The target was bacterial Archease.

Target sequence: MKAHFETFDTTADVGITVYGENLKDIFGQAAIGLFSFITNIKKLDTKISKSLEINADSYENLLINWLNELIFLFDTEGFVGKDIKIKELSETKLIAMIKGDFFNEKKHSRGVLIKAATYHKLKLEKKNNGWMATILFDI

Starting minibinder sequence: DEEAFLAELKALYRLAFDRYLDAQRRSGRRRGRMTPEERAAYELMQAPRELVAEYRRYRAYLRSR

Predicted structure:
């Protein structure tokens, strides 16, 4: 299945459903989906590169830790990612390179205030022709 | 020192954020409502998050003057 994501609203949350051929696709598209809630990333400059290492004890915990680190990075530095390269991925470790820019109210529109990625209704499932994940975010 | 103060606020937010994530992980994945521990940690996280945001806006304002 080709890597992509779809967004959705519930009464209290926003979320993404993510598809891909492998888990690197899932982690990459999940990050893009998160940043797309925060601002319109299509015209975002890629002036800044950041390298991240994320550790956990399962793929599901790793996915949540990944997304919450990105939320923390936006909250504390204003960093928004556009190009995500998953360099290494195992059940316990993720290494990624992210290219993007700092959020600037004169250049970028504000989207949704994302407070956290949650375990609520979290899915990460192997399918016949790839992978699927569903993630809900607190707002 | 302004950079040191901001670093302290970010560290406080990191601790509160990590506490919330730990509480959420312990409460399980299929629940529609927060546990009391989860809610308390969530609410405690809001203050440091807002302080970081306010201080960053203040510094940006000073630079624009």
């Amino acid at each position: 299945m080709k890597a992509h994501f779809e967004t959705f609203d519930t009464t209290a949350d926003v979320g993404i459903t993510v598809y891909g051929e492998n888990l690197k696709d899932i982690f990459g598209q999940a990050a893009i989906g998160l940043f797309s809630f925060i601002t319109n990333i299509k015209k975002l400059d890629t002036k800044i590169s950041k390298s991240l290492e994320i550790n956990a004890d399962s793929y599901e915990n790793l996915l949540i830790n990944w997304l919450n680190e990105l939320i923390f990075l936006f909250d504390t530095e204003g960093f928004v990612g556009k190009d995500i390269k998953i360099k290494e991925l195992s059940e316990t470790k993720l290494i990624a390179m992210i290219k993007g820019d700092f959020f600037n109210e004169k250049k970028h529109s504000r989207g949704v205030l994302i407070k956290a990625a949650t375990y609520h209704k979290l899915k990460l499932e192997k399918k016949n022709n790839g992978w699927m994940a569903t993630i809900l975010f607190d707002i | 020192d302004e950079e040191a103060f901001l670093a302290e606020l970010k560290a406080l937010y990191r601790l509160a954020f990590d506490r919330y994530l730990d509480a959420q992980r312990r409460s399980g994945r299929r629940r529609g409502r927060m546990t009391p521990e989860e809610r308390a940690a969530y609410e405690l996280m809001q203050a440091p998050r807002e302080l970081v945001a306010e201080y960053r806006r203040y510094r940006a304002y000073l630079r624009s003057r």

All structures and binding outcomes here were computational predictions, and none was measured.

## Step 1

We begin in the binder's first helix with Y13K and F17Y, which together ranked far lower than the starting design. Tyr13 had rested against the target's Phe72, Asp75 and Thr76, hydrogen-bonding to Asp75, while binder Phe17 met target Asn68. The mutant could not be placed reliably, so we can only suspect that the lost ring at position 13 mattered. The starting design remained the template.

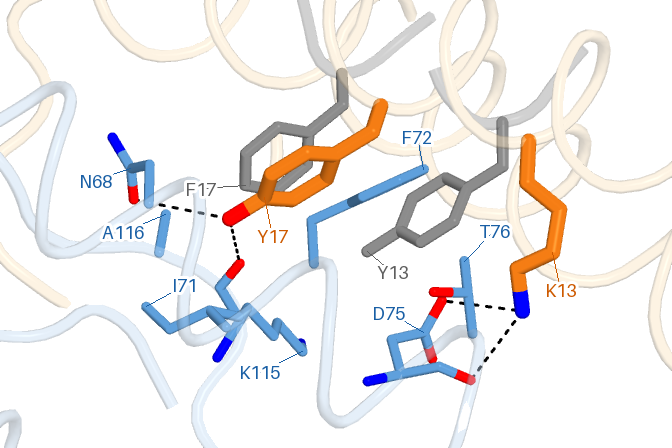
Y13K and F17Y, with old side chains gray, new ones orange, and target residues including Asn68, Phe72 and Asp75 blue. The close-ups each come from a single predicted structure, whose polar contacts are dashed; some don't hold up in repeat predictions, and the text doesn't count them.

## Step 2

Predicted affinity rose with Q24N in helix 1 and R29P in the adjoining loop, making this the new template. The shorter Asn24 kept the hydrogen bond to the backbone of target Tyr119. Pro29 gave up a salt bridge to target Glu60 and only grazed the surface, while binder Phe17 gained contact with target Ala116. Proline may have stiffened the loop, but neither mutation was tested alone.

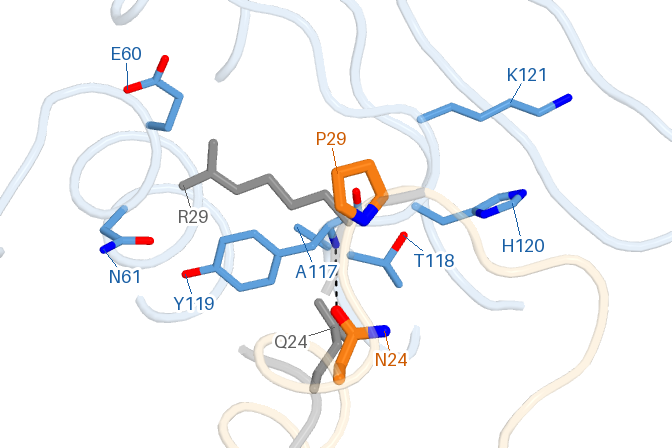
Q24N and R29P beside target Glu60, Thr118 and Tyr119.

## Step 3

F17L and Y20F, both in helix 1, were predicted to be harmful. Phe17 had spanned target Asn68, Phe72 and Ala116, whereas leucine reached only Phe72. Removing the hydroxyl from binder Tyr20 ended its hydrogen bond to target Asp138, and the ring lost its hold on Ala116. The smaller side chains apparently covered this patch less well.

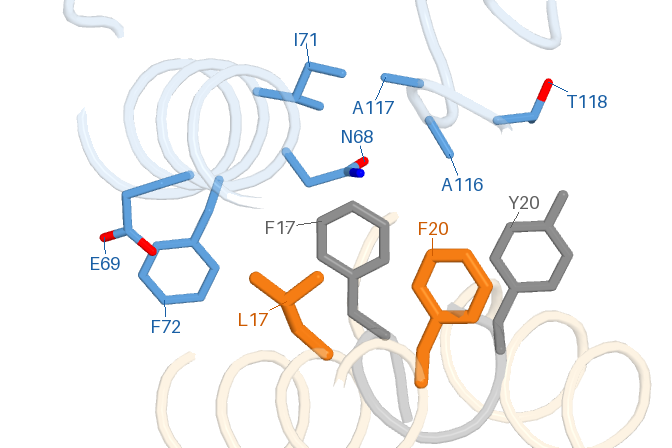
F17L and Y20F near target Asn68, Phe72 and Ala116.

## Step 4

With K10V, R14K and Q46I, the modelled interface deteriorated sharply. In helix 1, Val10 could not reproduce lysine's hydrogen bond to the backbone of target Thr76, and Lys14 failed to keep arginine's salt bridge to target Glu69. In helix 2, Ile46 lost a faint contact with target Lys115. Notice that preserving a charge did not preserve its pairing.

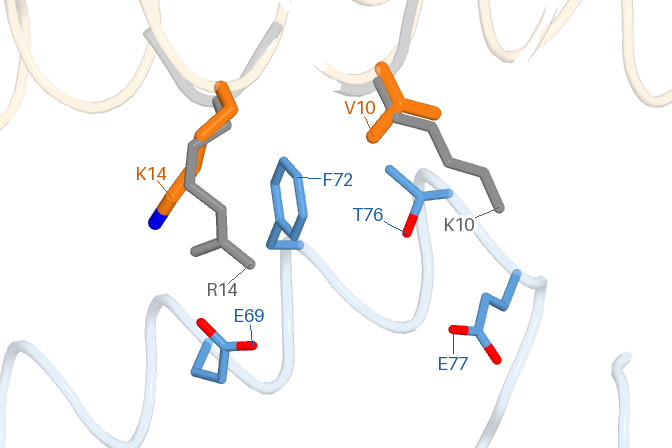
K10V and R14K facing target Glu69, Phe72 and Thr76.

## Step 5

L44E and M45F, in helix 2, were superior by the score and joined the template. Position 44 had no lasting contact before or after. Met45, however, had merely brushed target Lys115, and phenylalanine settled against it as binder Tyr42 let go. An aromatic ring can lie along lysine's hydrocarbon stem, which offers a plausible explanation, though Glu44 may also have contributed.

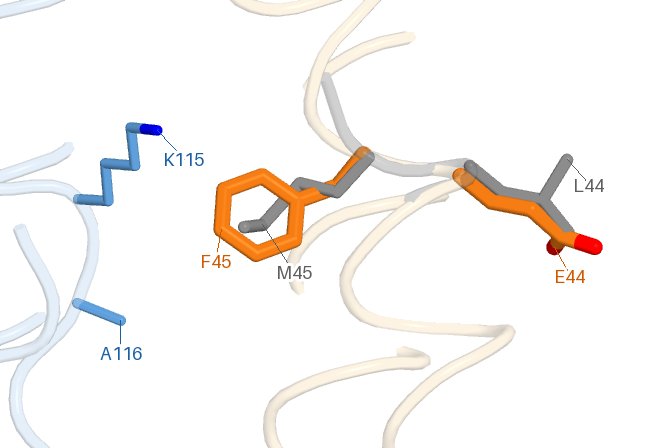
M45F and L44E with target Lys115 and Ala116.

## Step 6

Next came R25Y, G28L and F45Y, and predicted affinity fell steeply. Tyr25 in helix 1 stayed against target Tyr119, and Leu28 in the loop reached target Thr118, but Tyr45 scarcely met target Lys115. The whole binder shifted, drawing its Phe17 and Tyr20 off target Ala116. Perhaps the loop could not accept a bulky replacement for glycine without rearranging.

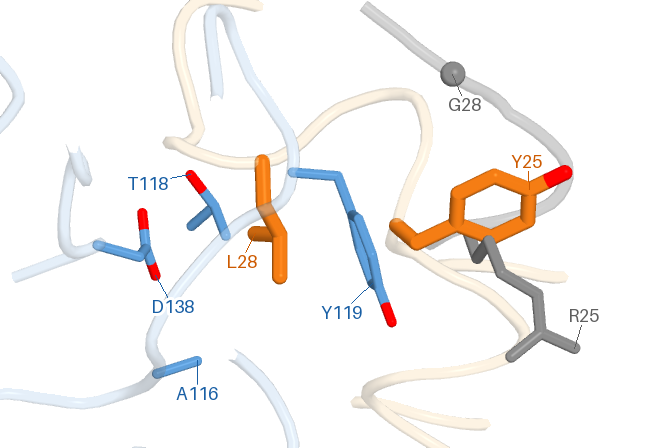
R25Y and G28L near target Thr118 and Tyr119, with the old binder overlaid on the new pose.

## Step 7

The helix 1 pair K10S and R25M ranked far lower. In the template, Lys10 hydrogen-bonded to the backbone of target Thr76, and Arg25 lay against target Tyr119. Two long, positive side chains were gone, but without a dependable pose for the mutant, the contacts could not tell us which loss mattered.

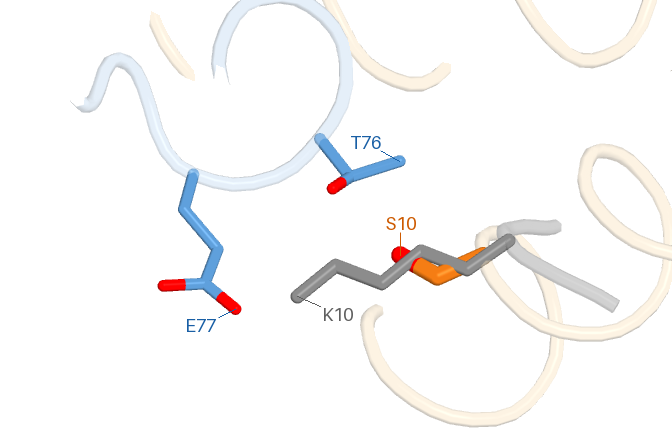
K10S beside target Thr76 and Glu77.

## Step 8

F17L returned alongside the loop mutation G28V, and the design was inferior by the score. Val28 gained packing against target Tyr119, but Leu17 held only target Asn68, losing Phe72 and Ala116. Both designs with leucine here had covered less of this patch and ranked lower, suggesting that it suited a broad aromatic ring.

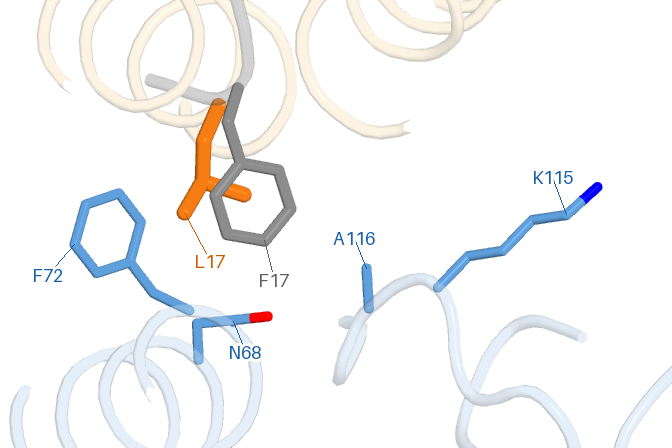
F17L among target Asn68, Phe72 and Ala116.

## Step 9

The modelled interface deteriorated with R31Y and R56G. Loop residue 31 moved from target His120 to Lys121. In helix 2, Arg56 had lain against target Thr76 and Glu77 and hydrogen-bonded to their backbones, whereas glycine hardly reached the target. Glycine also tends to destabilize helices, which may have added to the cost.

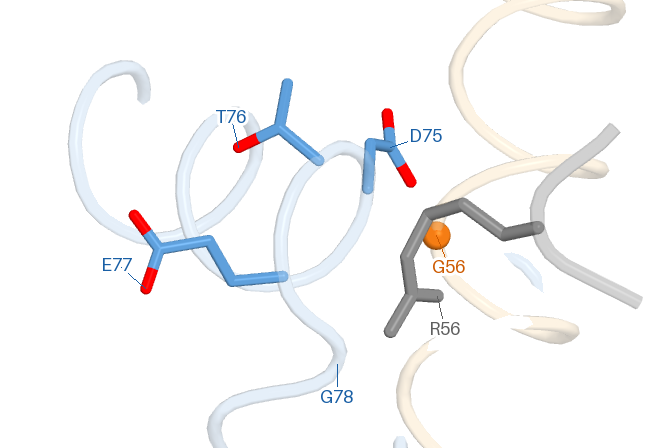
R56G opposite target Asp75, Thr76 and Glu77.

## Step 10

L12E and L62K, one in each helix, were predicted to be harmless but were not kept. Neither position engaged the target before or after. Interestingly, binder Lys10 and Arg56 lost their existing hydrogen bonds to the target backbone, with Arg56 finding another at target Asp75, so those particular bonds seemed dispensable.

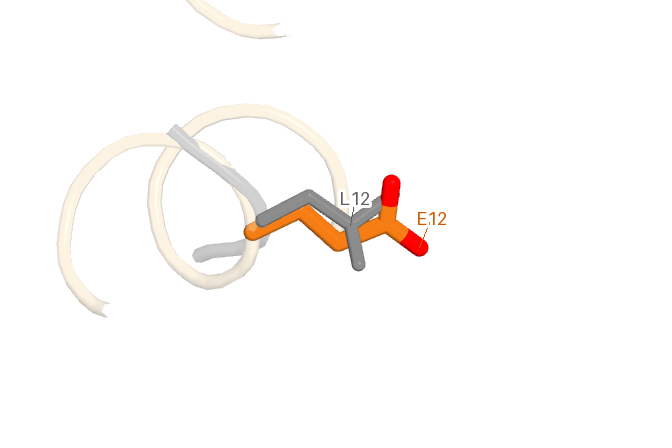
L12E, with no target residue close enough to draw.

## Step 11

Predicted affinity fell with L21I and R56A. Ile21, in helix 1, met target Asn68 just as leucine had. Ala56 still touched target Thr76 but lost Glu77 and the backbone hydrogen bonds, while binder Phe17 slipped off target Phe72. Alanine suits helices, so this result and the glycine one hinted that position 56 needed length or charge.

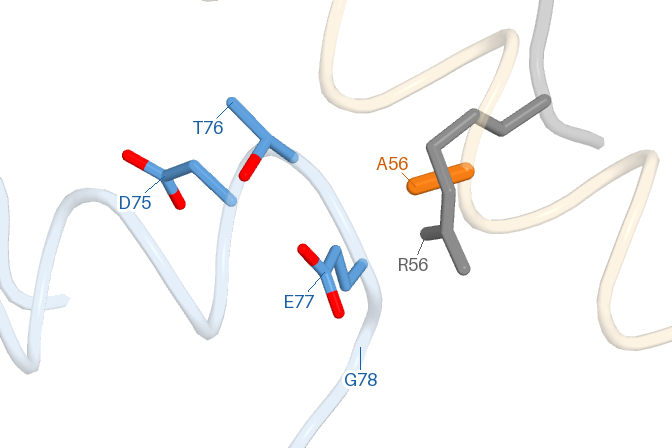
R56A near target Thr76 and Glu77.

## Step 12

Q46K and R49D, in helix 2, were predicted to be very harmful. Arg49 had leaned on target Leu113 and Lys115. Aspartate formed a salt bridge with that lysine, which binder residue 46 still only skimmed. Meanwhile, binder Phe17 and Asn24 lost packing against target Ala116 and Tyr119, respectively. An attractive charge pair apparently could not make up for the lost packing.

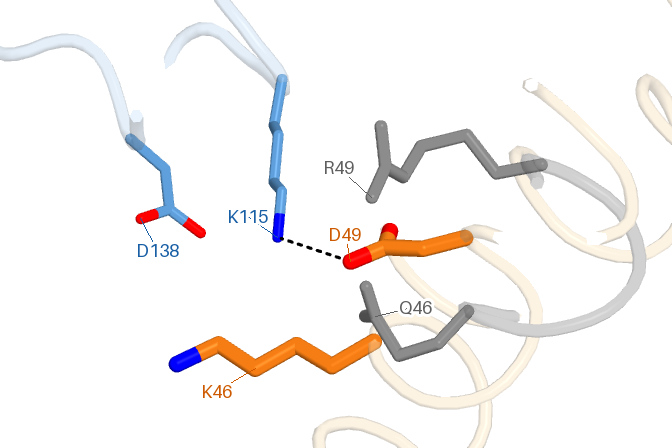
R49D and Q46K with target Lys115 and Asp138, the old binder overlaid on the new pose.

## Step 13

Back in helix 1, K10A and N24D were far inferior by the score. Ala10 largely lost touch with target Thr76. Asp24 retained asparagine's contacts with target Thr118 and Tyr119, although its charge may have carried a cost. Every design replacing binder Lys10 had fared badly, but always with other mutations present.

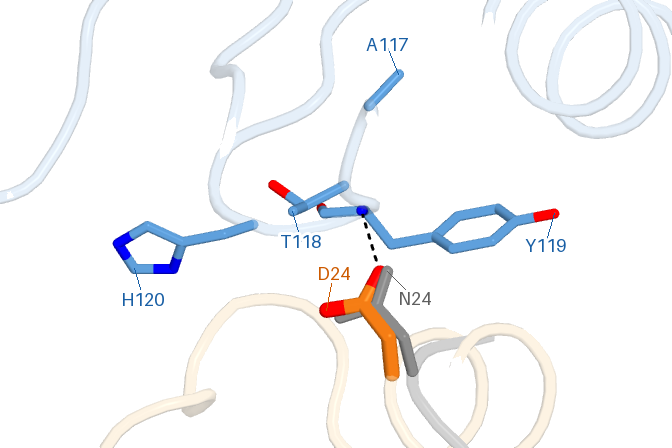
N24D beside target Thr118 and Tyr119.

## Step 14

With Y42H, A53L and R56K in helix 2, the modelled interface improved, and all three entered the template. His42 hydrogen-bonded to target Asp138, where tyrosine had simply packed, while binder Tyr20 lost its own bond there. Leu53 reached target Asp75, which alanine had not. Lys56 kept only the contact with target Thr76, much as alanine had done. Its positive charge may have suited this acidic patch, or the other mutations may have offset a loss.

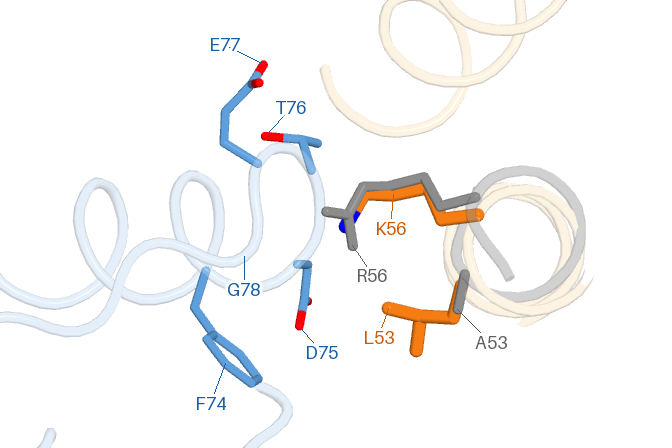
R56K and A53L facing target Asp75, Thr76 and Glu77.

## Step 15

V52F in helix 2 and R65Q at the binder's tail left predicted affinity about level, so the template stood. Phe52 rested on target Thr76 as valine had, and residue 65 stayed clear of the interface. The larger ring found no new partner. Binder Lys10 traded its polar bonds for packing on target Phe72 without evident penalty.

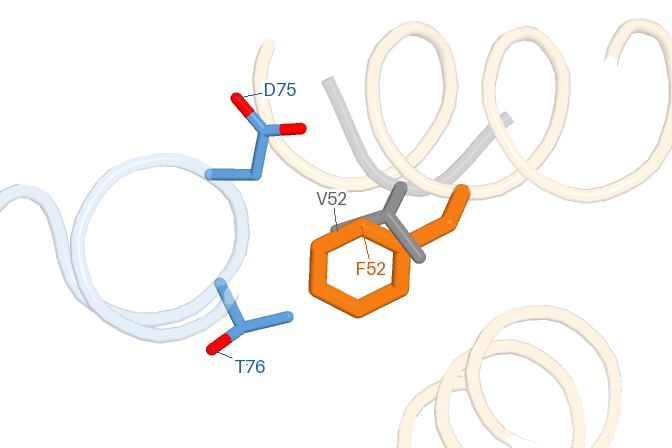
V52F beside target Asp75 and Thr76.

## Step 16

Combining E8R, V52F and L62K was predicted to be harmless, with no gain to carry forward. The binder's helical positions 8 and 62 made no persistent target contact in either form, and Phe52 again sat on target Thr76. Valine seemed sufficient for that job.

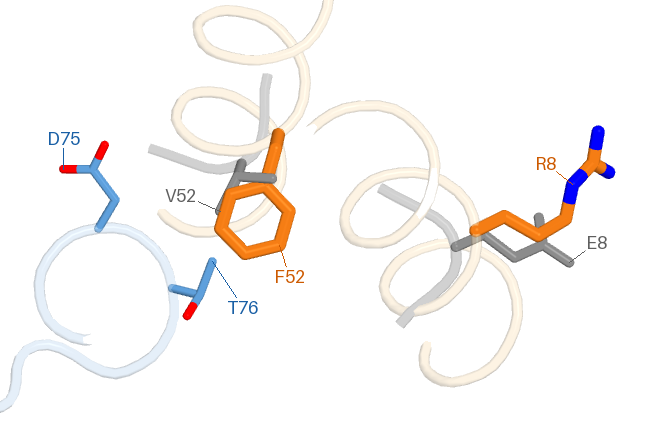
V52F and E8R with target Asp75 and Thr76.

## Step 17

L12E and E54R ranked about even with the template and were set aside. These positions, one in each helix, remained out of steady contact with the target, which probably explains why changing their charges mattered so little.

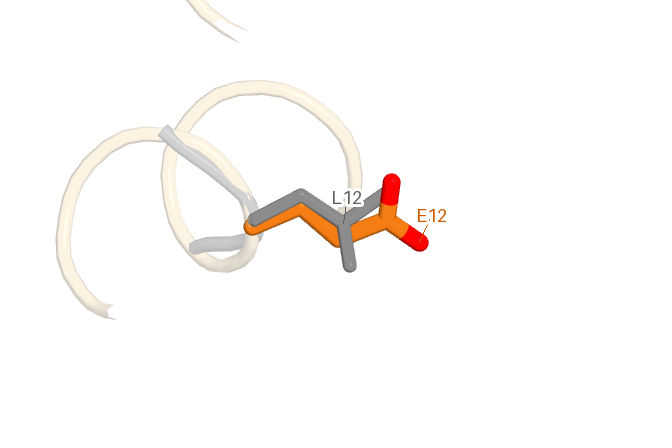
L12E, with no target residue within drawing range.

## Step 18

L21V and R57E were neither clearly superior nor inferior by the score, and the template was retained. In helix 1, the smaller Val21 still reached target Asn68. In helix 2, Arg57 had lacked a stable partner, and glutamate came near the like-charged target Glu105 without apparent net cost.

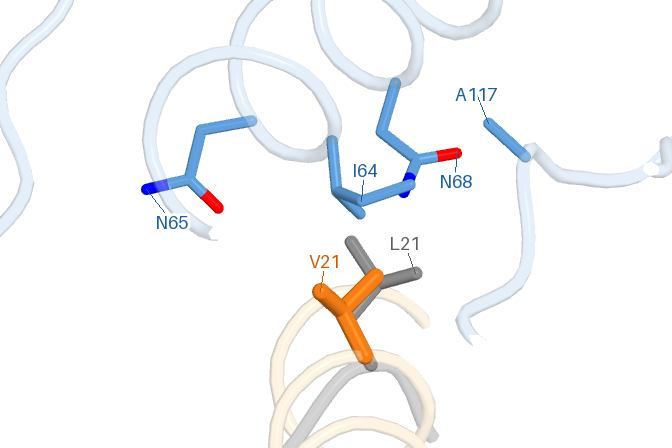
L21V near target Ile64, Asn65 and Asn68.

## What the predictions favored

The best design came from step 14 and ranked far higher than the start, with a confidently predicted interface. It carried Q24N, R29P, Y42H, L44E, M45F, A53L and R56K.

Final sequence: DEEAFLAELKALYRLAFDRYLDANRRSGPRRGRMTPEERAAHEEFQAPRELVLEYKRYRAYLRSR

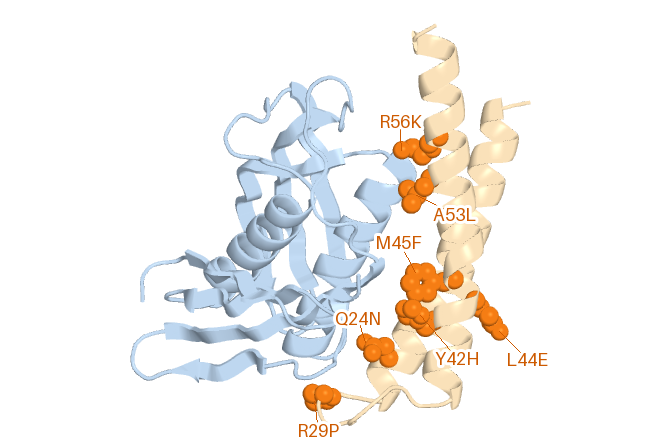
The final complex, with the target pale blue, the binder pale orange, and side chains that differ from the start as orange spheres.

So what did this target want? Mutations always came in groups, so these preferences are inferences. On binder helix 1, the predictions favored aromatic rings at 13 and 17 around target Phe72, with Lys10 and Arg14 reaching target Glu77 and Glu69. An aliphatic side chain sufficed at 21. Around target Tyr119 to Lys121, they favored a neutral amide at 24, arginines at 25 and 31, and a loop containing Gly28 and Pro29. In the final model, that proline formed a backbone hydrogen bond with target Lys121.

On helix 2, they favored Phe45, Gln46 and Arg49 around target Lys115, with Arg49 also pairing with target Asp75, and a hydrogen-bonding histidine at 42 for target Asp138. Hydrophobic side chains at 52 and 53 and a long, positive one at 56 covered target Asp75 and Thr76.

Binder positions 8, 12, 54, 57, 62 and 65 tolerated changes of charge. The predictions argued against shortening the side chain at 10, removing the rings at 13 or 17, adding bulk at 28, placing acids at 24 or 49, and cutting 56 back to alanine or glycine.